Biochemist: Which surface does this 75-residue minibinder cover on its target, an Fe2OG dioxygenase domain-containing protein from Zingiberales?

Target: MELKSVAGTLLEVMAKNLGVAPEEFSTIFQDQTQAVRFNYYPPCPRADEVLGLSPHTDGSGLTLLLQVNDVEGLHIRKGGNWFPVKPLPGALIANIGDIIEILSNGVYKSVEHRAIINTKEERISIATFHGPREYSALIGPLAEIMKGCKPKYVSMSYGEFMKAYLSTKLEGRRLMESLKL

Starting binder: MDPYKDENGDLEIIPLFYDDDDDDDGSLPKMYVVYLKNNEKIKKKLLKIMKENGFDVDDDDGPKILFLWLDDLDN

The two are predicted to dock like this:
């Protein structure tokens, strides 16, 4: 089974959970993995004073994360607190990204996360990103999901979203809050 | 929501971490744990791509990132 198939299946599950046809996502999302990011975090004696990667959300629709070695480093934010997500044998992590939050009108929320550094051990992780196929695609709350509710997010092209994301991504959820109506 | 399992047992999708503010209407998770039968094979393939693209973890004093877009992978 390939990561594109994993992403596709998960998008179908998520569409079903939102009460929309799987075609609503499959026509928007690229069929192939869009990009891969390799992260290396060397050990650092001052690990309690620095982060490997500052708090942020992903500008993807869905991010599949492989924690390569058995070193804890991924934290997610829930309820104002940070929780570790330990490496699990045979598993990868699927993080909800900004695009799915917008399309779902906030029913799914992109997960704020960070990477910490270990004082004695290096850590390697690999992320694959799955996002819209066309830069001209309109990224905004889907009508089928809203069903009489008001949109909670500004609509824009995927290209416009990516431009904004790349200029502000290192500030937690600041971009996502700026896009709320 | 219940875990998803495919017919062959090759893939299992388990919801994780729900938003506290969204717990009353079939709230949805912040992430999923995905158990995948060929997880180690995928990991090895991606690490090979990493090395073939010159990513070297031994020659750097700090955190290091390599981005590869789909077109750069010559799919």
């Amino acid at each position: 089974m390939e990561l594109k198939s994993v992403a596709g299946t998960l998008l179908e599950v998520m569409a079903k959970n939102l009460g929309v046809a799987p075609e609503e996502f499959s026509t928007i999302f690229q069929d192939q993995t869009q990009a891969v990011r390799f992260n290396y975090y060397p050990p650092c004696p001052r690990a309690d004073e620095v982060l490997g990667l500052s708090p942020h959300t992903d500008g993807s629709g869905l991010t599949l994360l492989l924690q390569v070695n058995d070193v804890e480093g991924l934290h997610i934010r829930k309820g104002g607190n940070w929780f570790p997500v330990k490496p699990l044998p045979g598993a990868l992590i699927a993080n909800i990204g900004d695009i799915i939050e917008i399309l779902s009108n906030g029913v799914y929320k992109s997960v704020e996360h960070r990477a910490i550094i270990n004082t004695k051990e290096e850590r390697i992780s690999i992320a694959t990103f799955h996002g819209p196929r066309e830069y001209s695609a309109l990224i905004g709350p889907l009508a089928e999901i809203m069903k009489g509710c008001k949109p909670k997010y500004v609509s824009m092209s995927y290209g416009e979203f990516m431009k904004a994301y790349l200029s502000t991504k290192l500030e937690g959820r600041r971009l996502m809050e700026s896009l709320k109506l | 929501m219940d875990p998803y399992k495919d017919e062959n047992g090759d893939l299992e999708i388990i919801p994780l971490f729900y938003d506290d503010d969204d717990d009353d209407d079939g709230s949805l998770p912040k992430m999923y744990v995905v158990y995948l039968k060929n997880n180690e094979k995928i990991k090895k393939k991606l690490l090979k791509i990493m090395k073939e693209n010159g990513f070297d973890v031994d020659d750097d004093d700090g955190p290091k990132i390599l981005f590869l877009w789909l077109d750069d992978l010559d799919n």

Structural biologist: It covers two exposed strand edges, around target Leu92 and Phe38, along with neighbouring helices and loops. Every structure and effect here is computed; none is measured. Each mutant carries swaps in the binder and is compared with the baseline, the best design so far.

Biochemist: Are Met1Ser, Asn39Glu, Val57Pro and Trp69Val worth making?

Structural biologist: Probably, yes. A gain in binding is predicted, and this becomes the baseline. Positions 39 and 57 still rest against target Gly90 and Tyr40, while the smaller residues at 1 and 69 only graze the target. These contacts don't explain the gain.

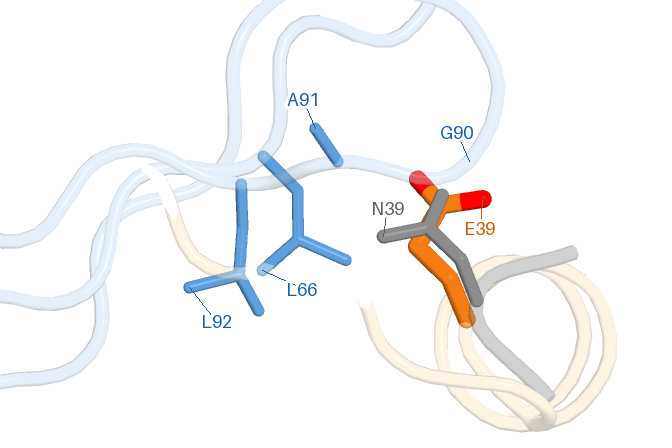
Asn39Glu, with the old side chain gray, the new one orange, and target residues including Leu66 and Gly90 blue. Here and below, any dashes link polar atoms that lie close in one sampled model; the discussion ignores those that don't recur across predictions.

Biochemist: How does a mutant with Leu28Tyr, Val34Pro and Lys64Gln fare?

Structural biologist: Far worse in the prediction, with no reliable placement on the target. Binder Val34 normally pairs its backbone with target Leu92. Proline lacks an amide hydrogen and may break that pairing, though the other swaps could contribute.

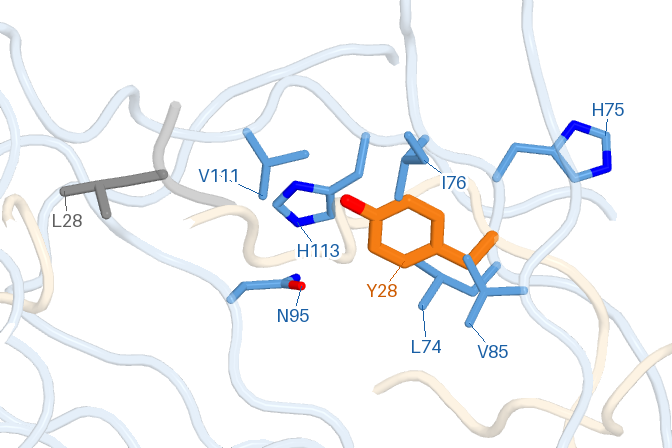
Leu28Tyr, overlaid on the baseline pose, with target Ile76, Val85 and Val111.

Biochemist: Any binding benefit from Phe17Tyr, Tyr18Phe, Tyr35Phe and Phe67Asn?

Structural biologist: Neither benefit nor harm is predicted, so the baseline stays. Position 17 leaves target Ile76, Phe83 and Val85, but binder Phe18 settles on Ile76, perhaps compensating. Position 35 keeps target Ala91, and 67 keeps only target Arg37.

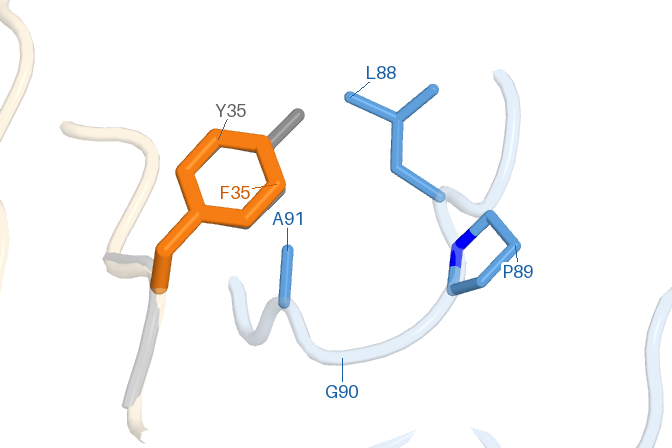
Tyr35Phe beside target Leu88 and Ala91.

Biochemist: With Pro29Val, Lys43Tyr and Phe67Leu, does it bind less or more avidly?

Structural biologist: Much less avidly, as modelled. Position 67 loses target Ala35 and Phe129, while 29 keeps its contact and 43 adds target Leu66. Asparagine at 67 loses the same contacts in a neutral mutant, so the cause is unclear.

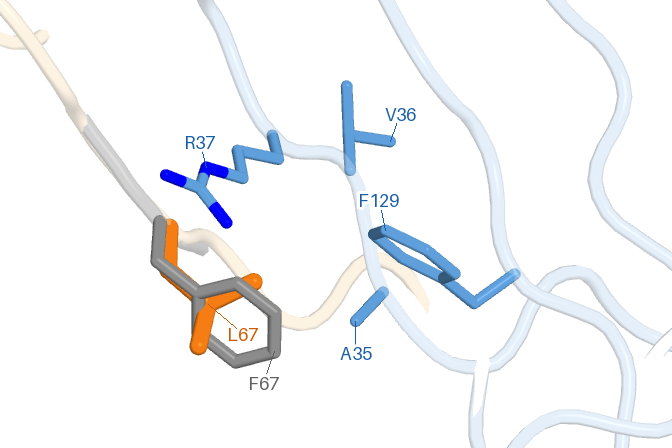
Phe67Leu with target Ala35, Arg37 and Phe129.

Biochemist: Is binding lower or higher after Leu28Ile, Leu36Gln, Leu46Thr and Phe55Pro?

Structural biologist: Predicted binding is far lower. Position 28 loses target Asn17 and Leu18, and 36 its backbone bond to target Gly90. Position 46 gives up target Val36 and Leu66, and 55 leaves target Phe38 and Tyr40. The losses, largely hydrophobic, probably add up.

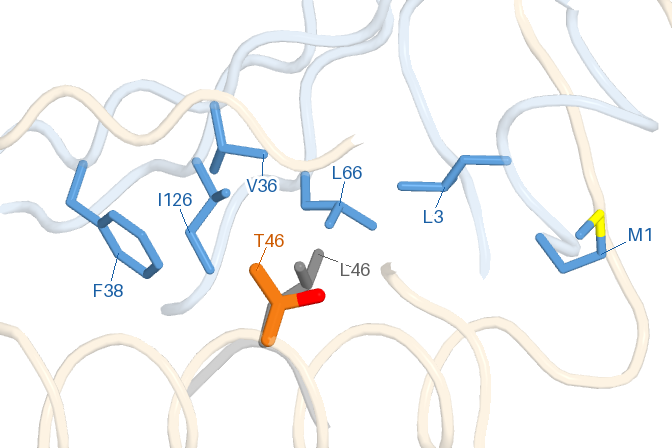
Leu46Thr among target Val36, Phe38, Leu66 and Ile126.

Biochemist: Do Phe17Trp, Asp19Phe, Val33Ile and Lys43His reduce affinity?

Structural biologist: Yes, computed affinity falls. Tryptophan at 17 finds no stable contact, and 19 trades its salt bridge with target Lys109 for packing against target Lys78 and Phe83. Similar losses are tolerated in the earlier Phe17Tyr mutant, so this is at best a partial explanation.

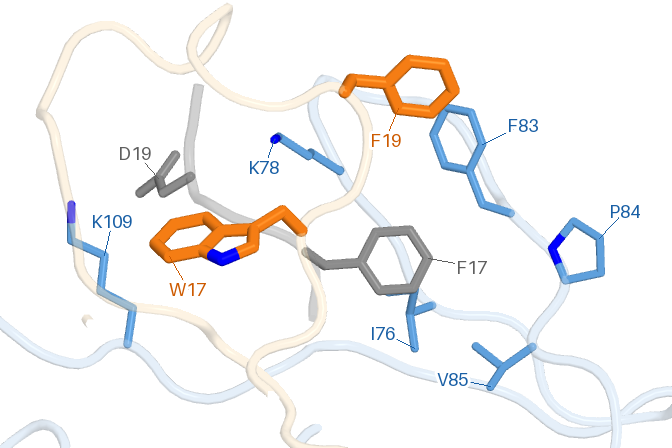
Phe17Trp and Asp19Phe with target Lys78, Phe83 and Lys109.

Biochemist: Would Asp19Ala, Met31Ile, Ile65Ala and Phe67Tyr be worthwhile?

Structural biologist: Probably not; binding is predicted to fall. The branched isoleucine at 31 exchanges target Val85 and Ile93 for Asn95 and Val111, perhaps fitting less well than flexible methionine. Packing against target Arg37 fades at 65 and 67, and the bridge to target Lys109 goes.

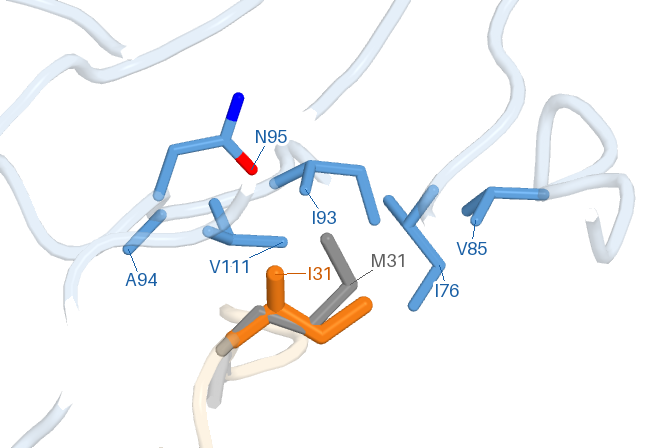
Met31Ile among target Ile76, Val85, Ile93 and Val111.

Biochemist: How do Leu36Ile, Asn38Ala, Leu68Phe and Val69Lys compare with the baseline?

Structural biologist: They are predicted to fare far worse, leaving the binder's position uncertain. In the baseline, binder Leu36 and Leu68 make backbone bonds to target Gly90 and Val36. Reshaping both side chains might disturb both strand pairings at once.

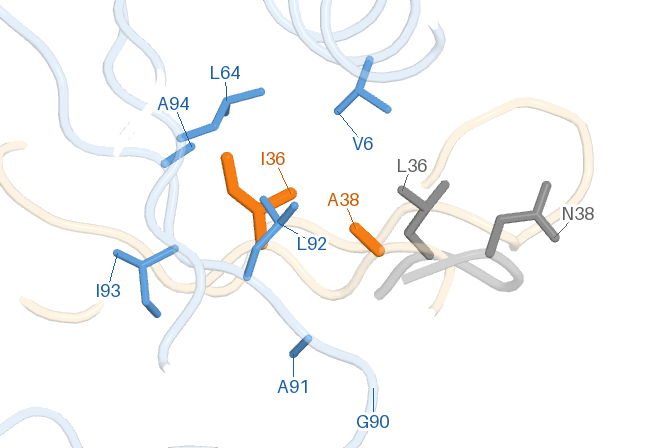
Leu36Ile and Asn38Ala, overlaid on the baseline pose, with target Val6, Gly90 and Leu92.

Biochemist: Is anything gained from Ile13Trp, Phe17Tyr, Tyr32Asn and Leu66Phe?

Structural biologist: Nothing; they are a large predicted liability, and no trustworthy complex emerges. Binder Tyr32 ordinarily lies against target Leu10, Met14 and Tyr108 and hydrogen-bonds to target Asn17 and Tyr108. Asparagine is probably too short for that, and extra bulk at 13 and 66 may also hurt.

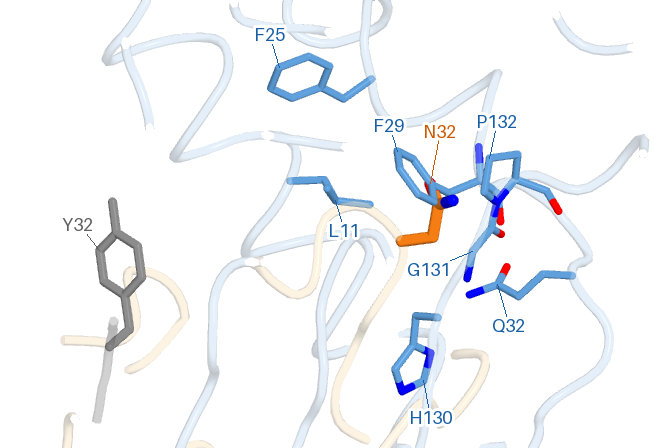
Tyr32Asn, overlaid on the baseline pose, with target Phe25, Phe29 and His130.

Biochemist: Does a mutant with Tyr35Lys, Phe55Met and Ile65Thr bind less or more avidly?

Structural biologist: More avidly, by prediction, and it becomes the baseline. Threonine at 65 replaces packing against target Arg37 with hydrogen bonds to target Asn39 and the Phe38 backbone. Methionine at 55 keeps target Phe38 and Tyr40 and adds Asn39, while 35 only brushes the surface. The new bonds plausibly help, but no swap is tested alone.

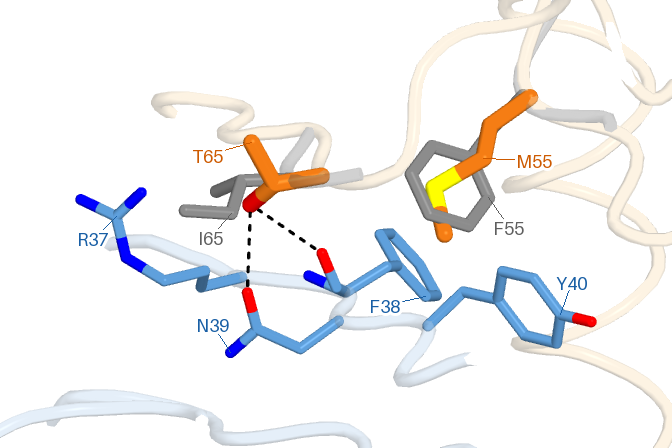
Phe55Met and Ile65Thr along target Arg37, Phe38, Asn39 and Tyr40.

Biochemist: Does binding end up lower or higher with Asp22Glu, Val33Pro and Leu70His?

Structural biologist: Much lower in the model, with no dependable pose to inspect. Position 33 sits between two binder residues that pair with the target backbone, so proline may distort that strand. Histidine could also upset binder Leu70's snug spot against target Thr33 and Val36.

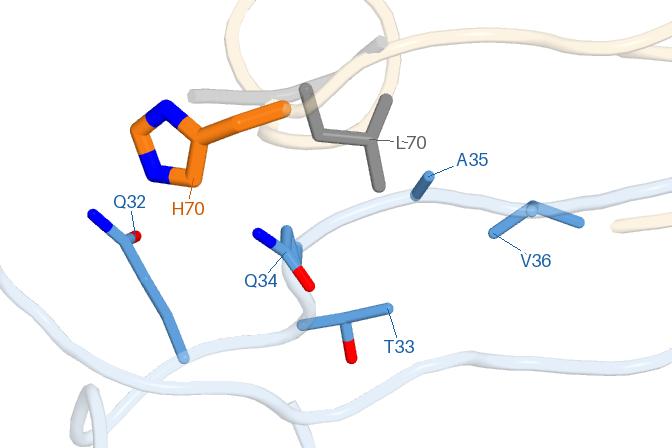
Leu70His with target Thr33, Gln34 and Val36.

Biochemist: Is affinity reduced by Leu11Ala, Ile13Val, Tyr18Arg and Glu39Ala?

Structural biologist: Yes, it is expected to drop. Alanine at 11 no longer reaches target Met1, Val6 and Thr9, and alanine at 39 loses target Leu66. Positions 13 and 18 keep their contacts, so the two truncations to alanine are the likelier causes.

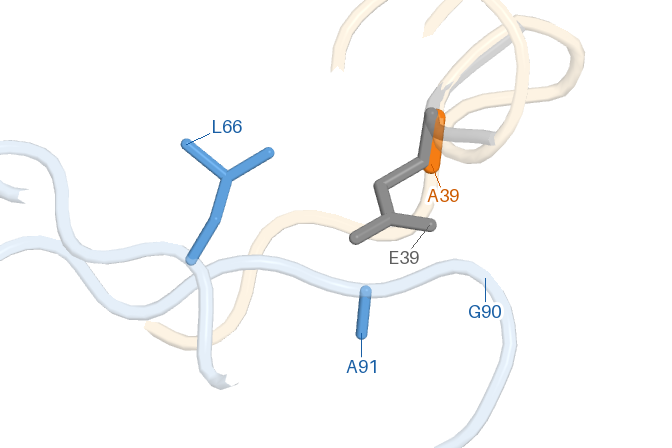
Glu39Ala near target Leu66 and Gly90.

Biochemist: What about Ile42Leu, Lys64Gln and Leu70Glu? Worth it?

Structural biologist: Probably not; weaker binding is predicted. Glutamate at 70 gains a salt bridge to target Lys4 but abandons target Thr33 and Val36. Position 64 loses target Pro42, while 42 adds target Leu66. The new contacts apparently don't repay the lost packing.

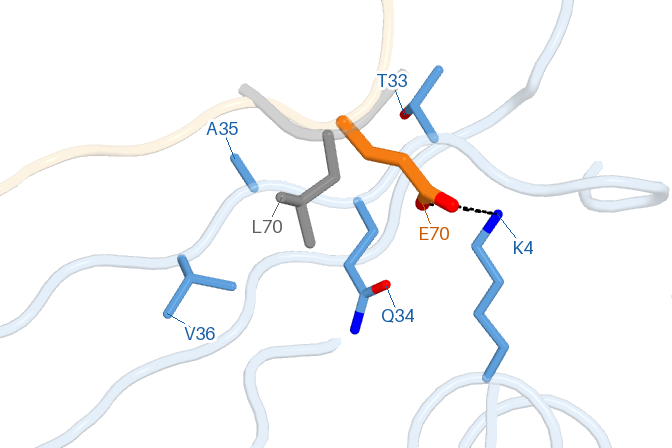
Leu70Glu with target Lys4, Thr33 and Val36.

Biochemist: How does the Glu52Asp, Leu70Ile and Leu73Ile mutant do?

Structural biologist: About equally well, as computed, so it isn't kept. Position 70 loses its packing but holds its backbone bond to target Gln34. Position 73 leaves target Tyr135 and Tyr158 and gains a backbone hydrogen bond to Gln34, possibly offsetting that. Position 52 stays off the interface.

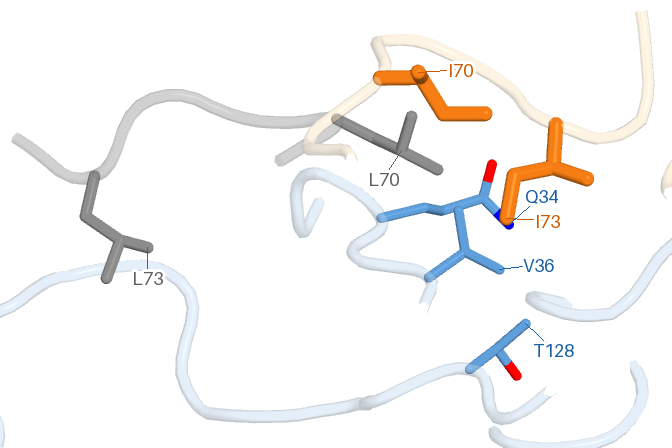
Leu73Ile and Leu70Ile, with the baseline overlaid on the new pose, near target Gln34 and Val36.

Biochemist: Any benefit from Ile13Lys, Ile49Ala and Leu70Val?

Structural biologist: None; the predicted penalty is large. Lysine at 13 loses target Leu10, and binder Tyr4 comes away from the same helix. A charge probably suits that hydrophobic surface poorly. Position 49 has little contact to lose, and 70 keeps its backbone bond but shifts its packing to target Gln34.

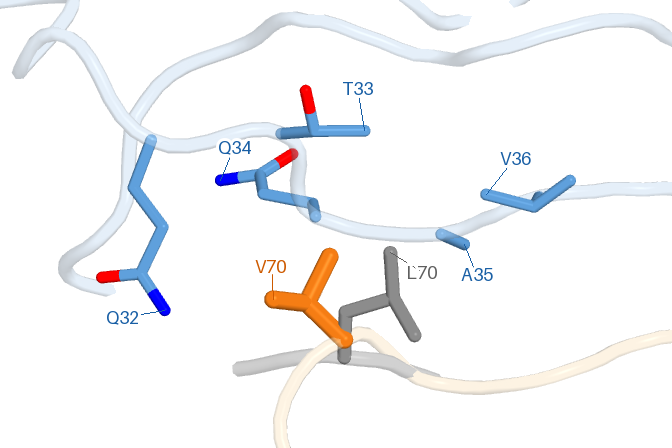
Leu70Val beside target Thr33, Gln34 and Val36.

Biochemist: Do Lys43Val, Pro57Leu and Phe67Asp make binding less or more avid?

Structural biologist: Less avid, the prediction says. Aspartate at 67 forms a salt bridge with target Arg37 but loses target Ala35 and Phe129. Position 57 loses target Ile124, and binder positions 38, 43 and 65 lose hydrogen bonds to the target backbone. Together these may outweigh the bridge.

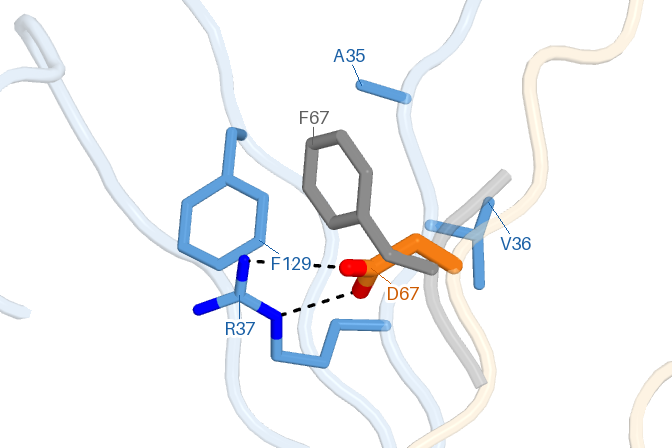
Phe67Asp with target Ala35, Arg37 and Phe129.

Biochemist: Do Tyr18Phe, Lys30Asp, Val33Ile and Leu70Ile lower affinity?

Structural biologist: No, predicted affinity stays about level, and the baseline stands. Aspartate at 30 pairs with target Lys78 as the bridge to target Lys109 disappears. Binder Phe18 takes over target Ile76 and Phe83 from binder Phe17. These look like even trades.

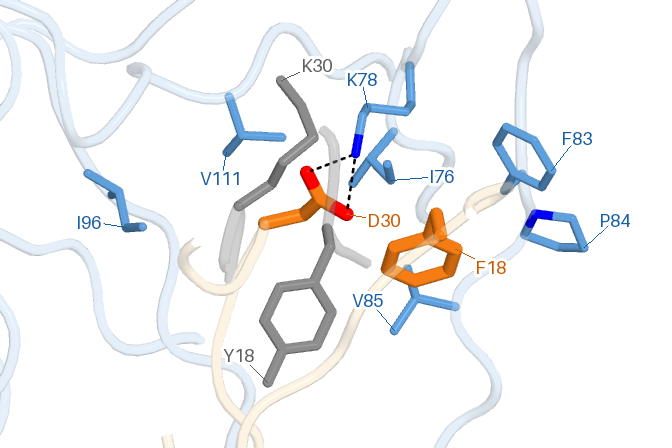
Lys30Asp and Tyr18Phe with target Ile76, Lys78 and Phe83.

Biochemist: Are Asp20Trp, Leu28Met and Lys30Asp worth adopting?

Structural biologist: Not for binding; no real change is expected. Methionine at 28 keeps leucine's partners, target Asn17, Leu18, Val107 and Tyr108. The salt bridge to target Lys78 passes from position 20 to 30, probably balancing out, and the tryptophan makes no lasting contact.

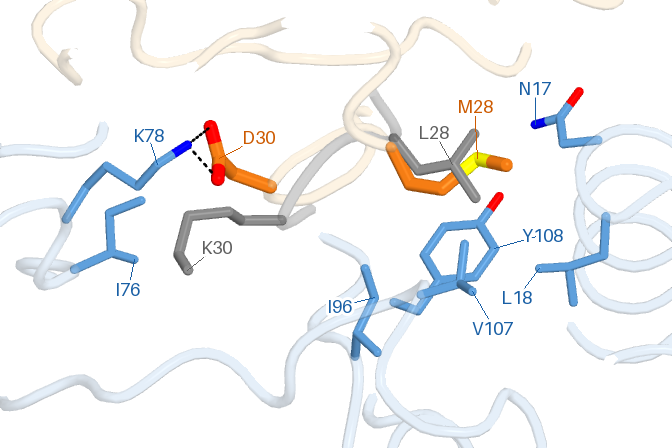
Leu28Met and Lys30Asp with target Leu18, Lys78 and Tyr108.

Biochemist: Which design is best overall?

Structural biologist: The predictions favor the one combining Met1Ser, Asn39Glu, Val57Pro and Trp69Val with Tyr35Lys, Phe55Met and Ile65Thr, and its interface is modelled with confidence.

Final binder: SDPYKDENGDLEIIPLFYDDDDDDDGSLPKMYVVKLKNEEKIKKKLLKIMKENGMDPDDDDGPKTLFLVLDDLDN

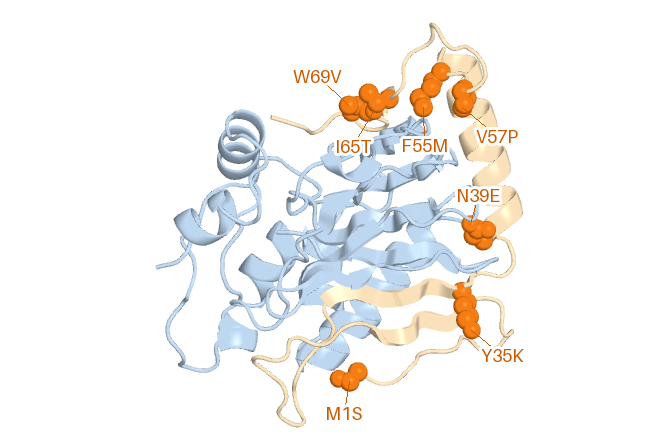
The final complex, with the target pale blue, the binder pale orange and side chains differing from the start as orange spheres.

Biochemist: So what does this target want from a binder?

Structural biologist: The swaps come in groups, so individual preferences are inferences. The predictions favor backbone pairing along both target strand edges, through binder positions 32, 34 and 36 and positions 64, 66, 68 and 70. Around these, they favor binder Tyr32 for packing and hydrogen bonds, and hydrophobic side chains at 11, 13, 28, 31, 36, 46 and 70. Near target Asn39, they favor flexible methionine at 55 together with hydrogen-bonding threonine at 65.

The binder's loop from 17 to 20 is more forgiving: an aromatic ring at either 17 or 18 can cover target Ile76, and salt bridges can move. The predictions argue against proline in the paired strand, charge or bulk at 13, shrinking 11, 32 or 46, and giving up hydrophobic packing for a salt bridge at 67 or 70.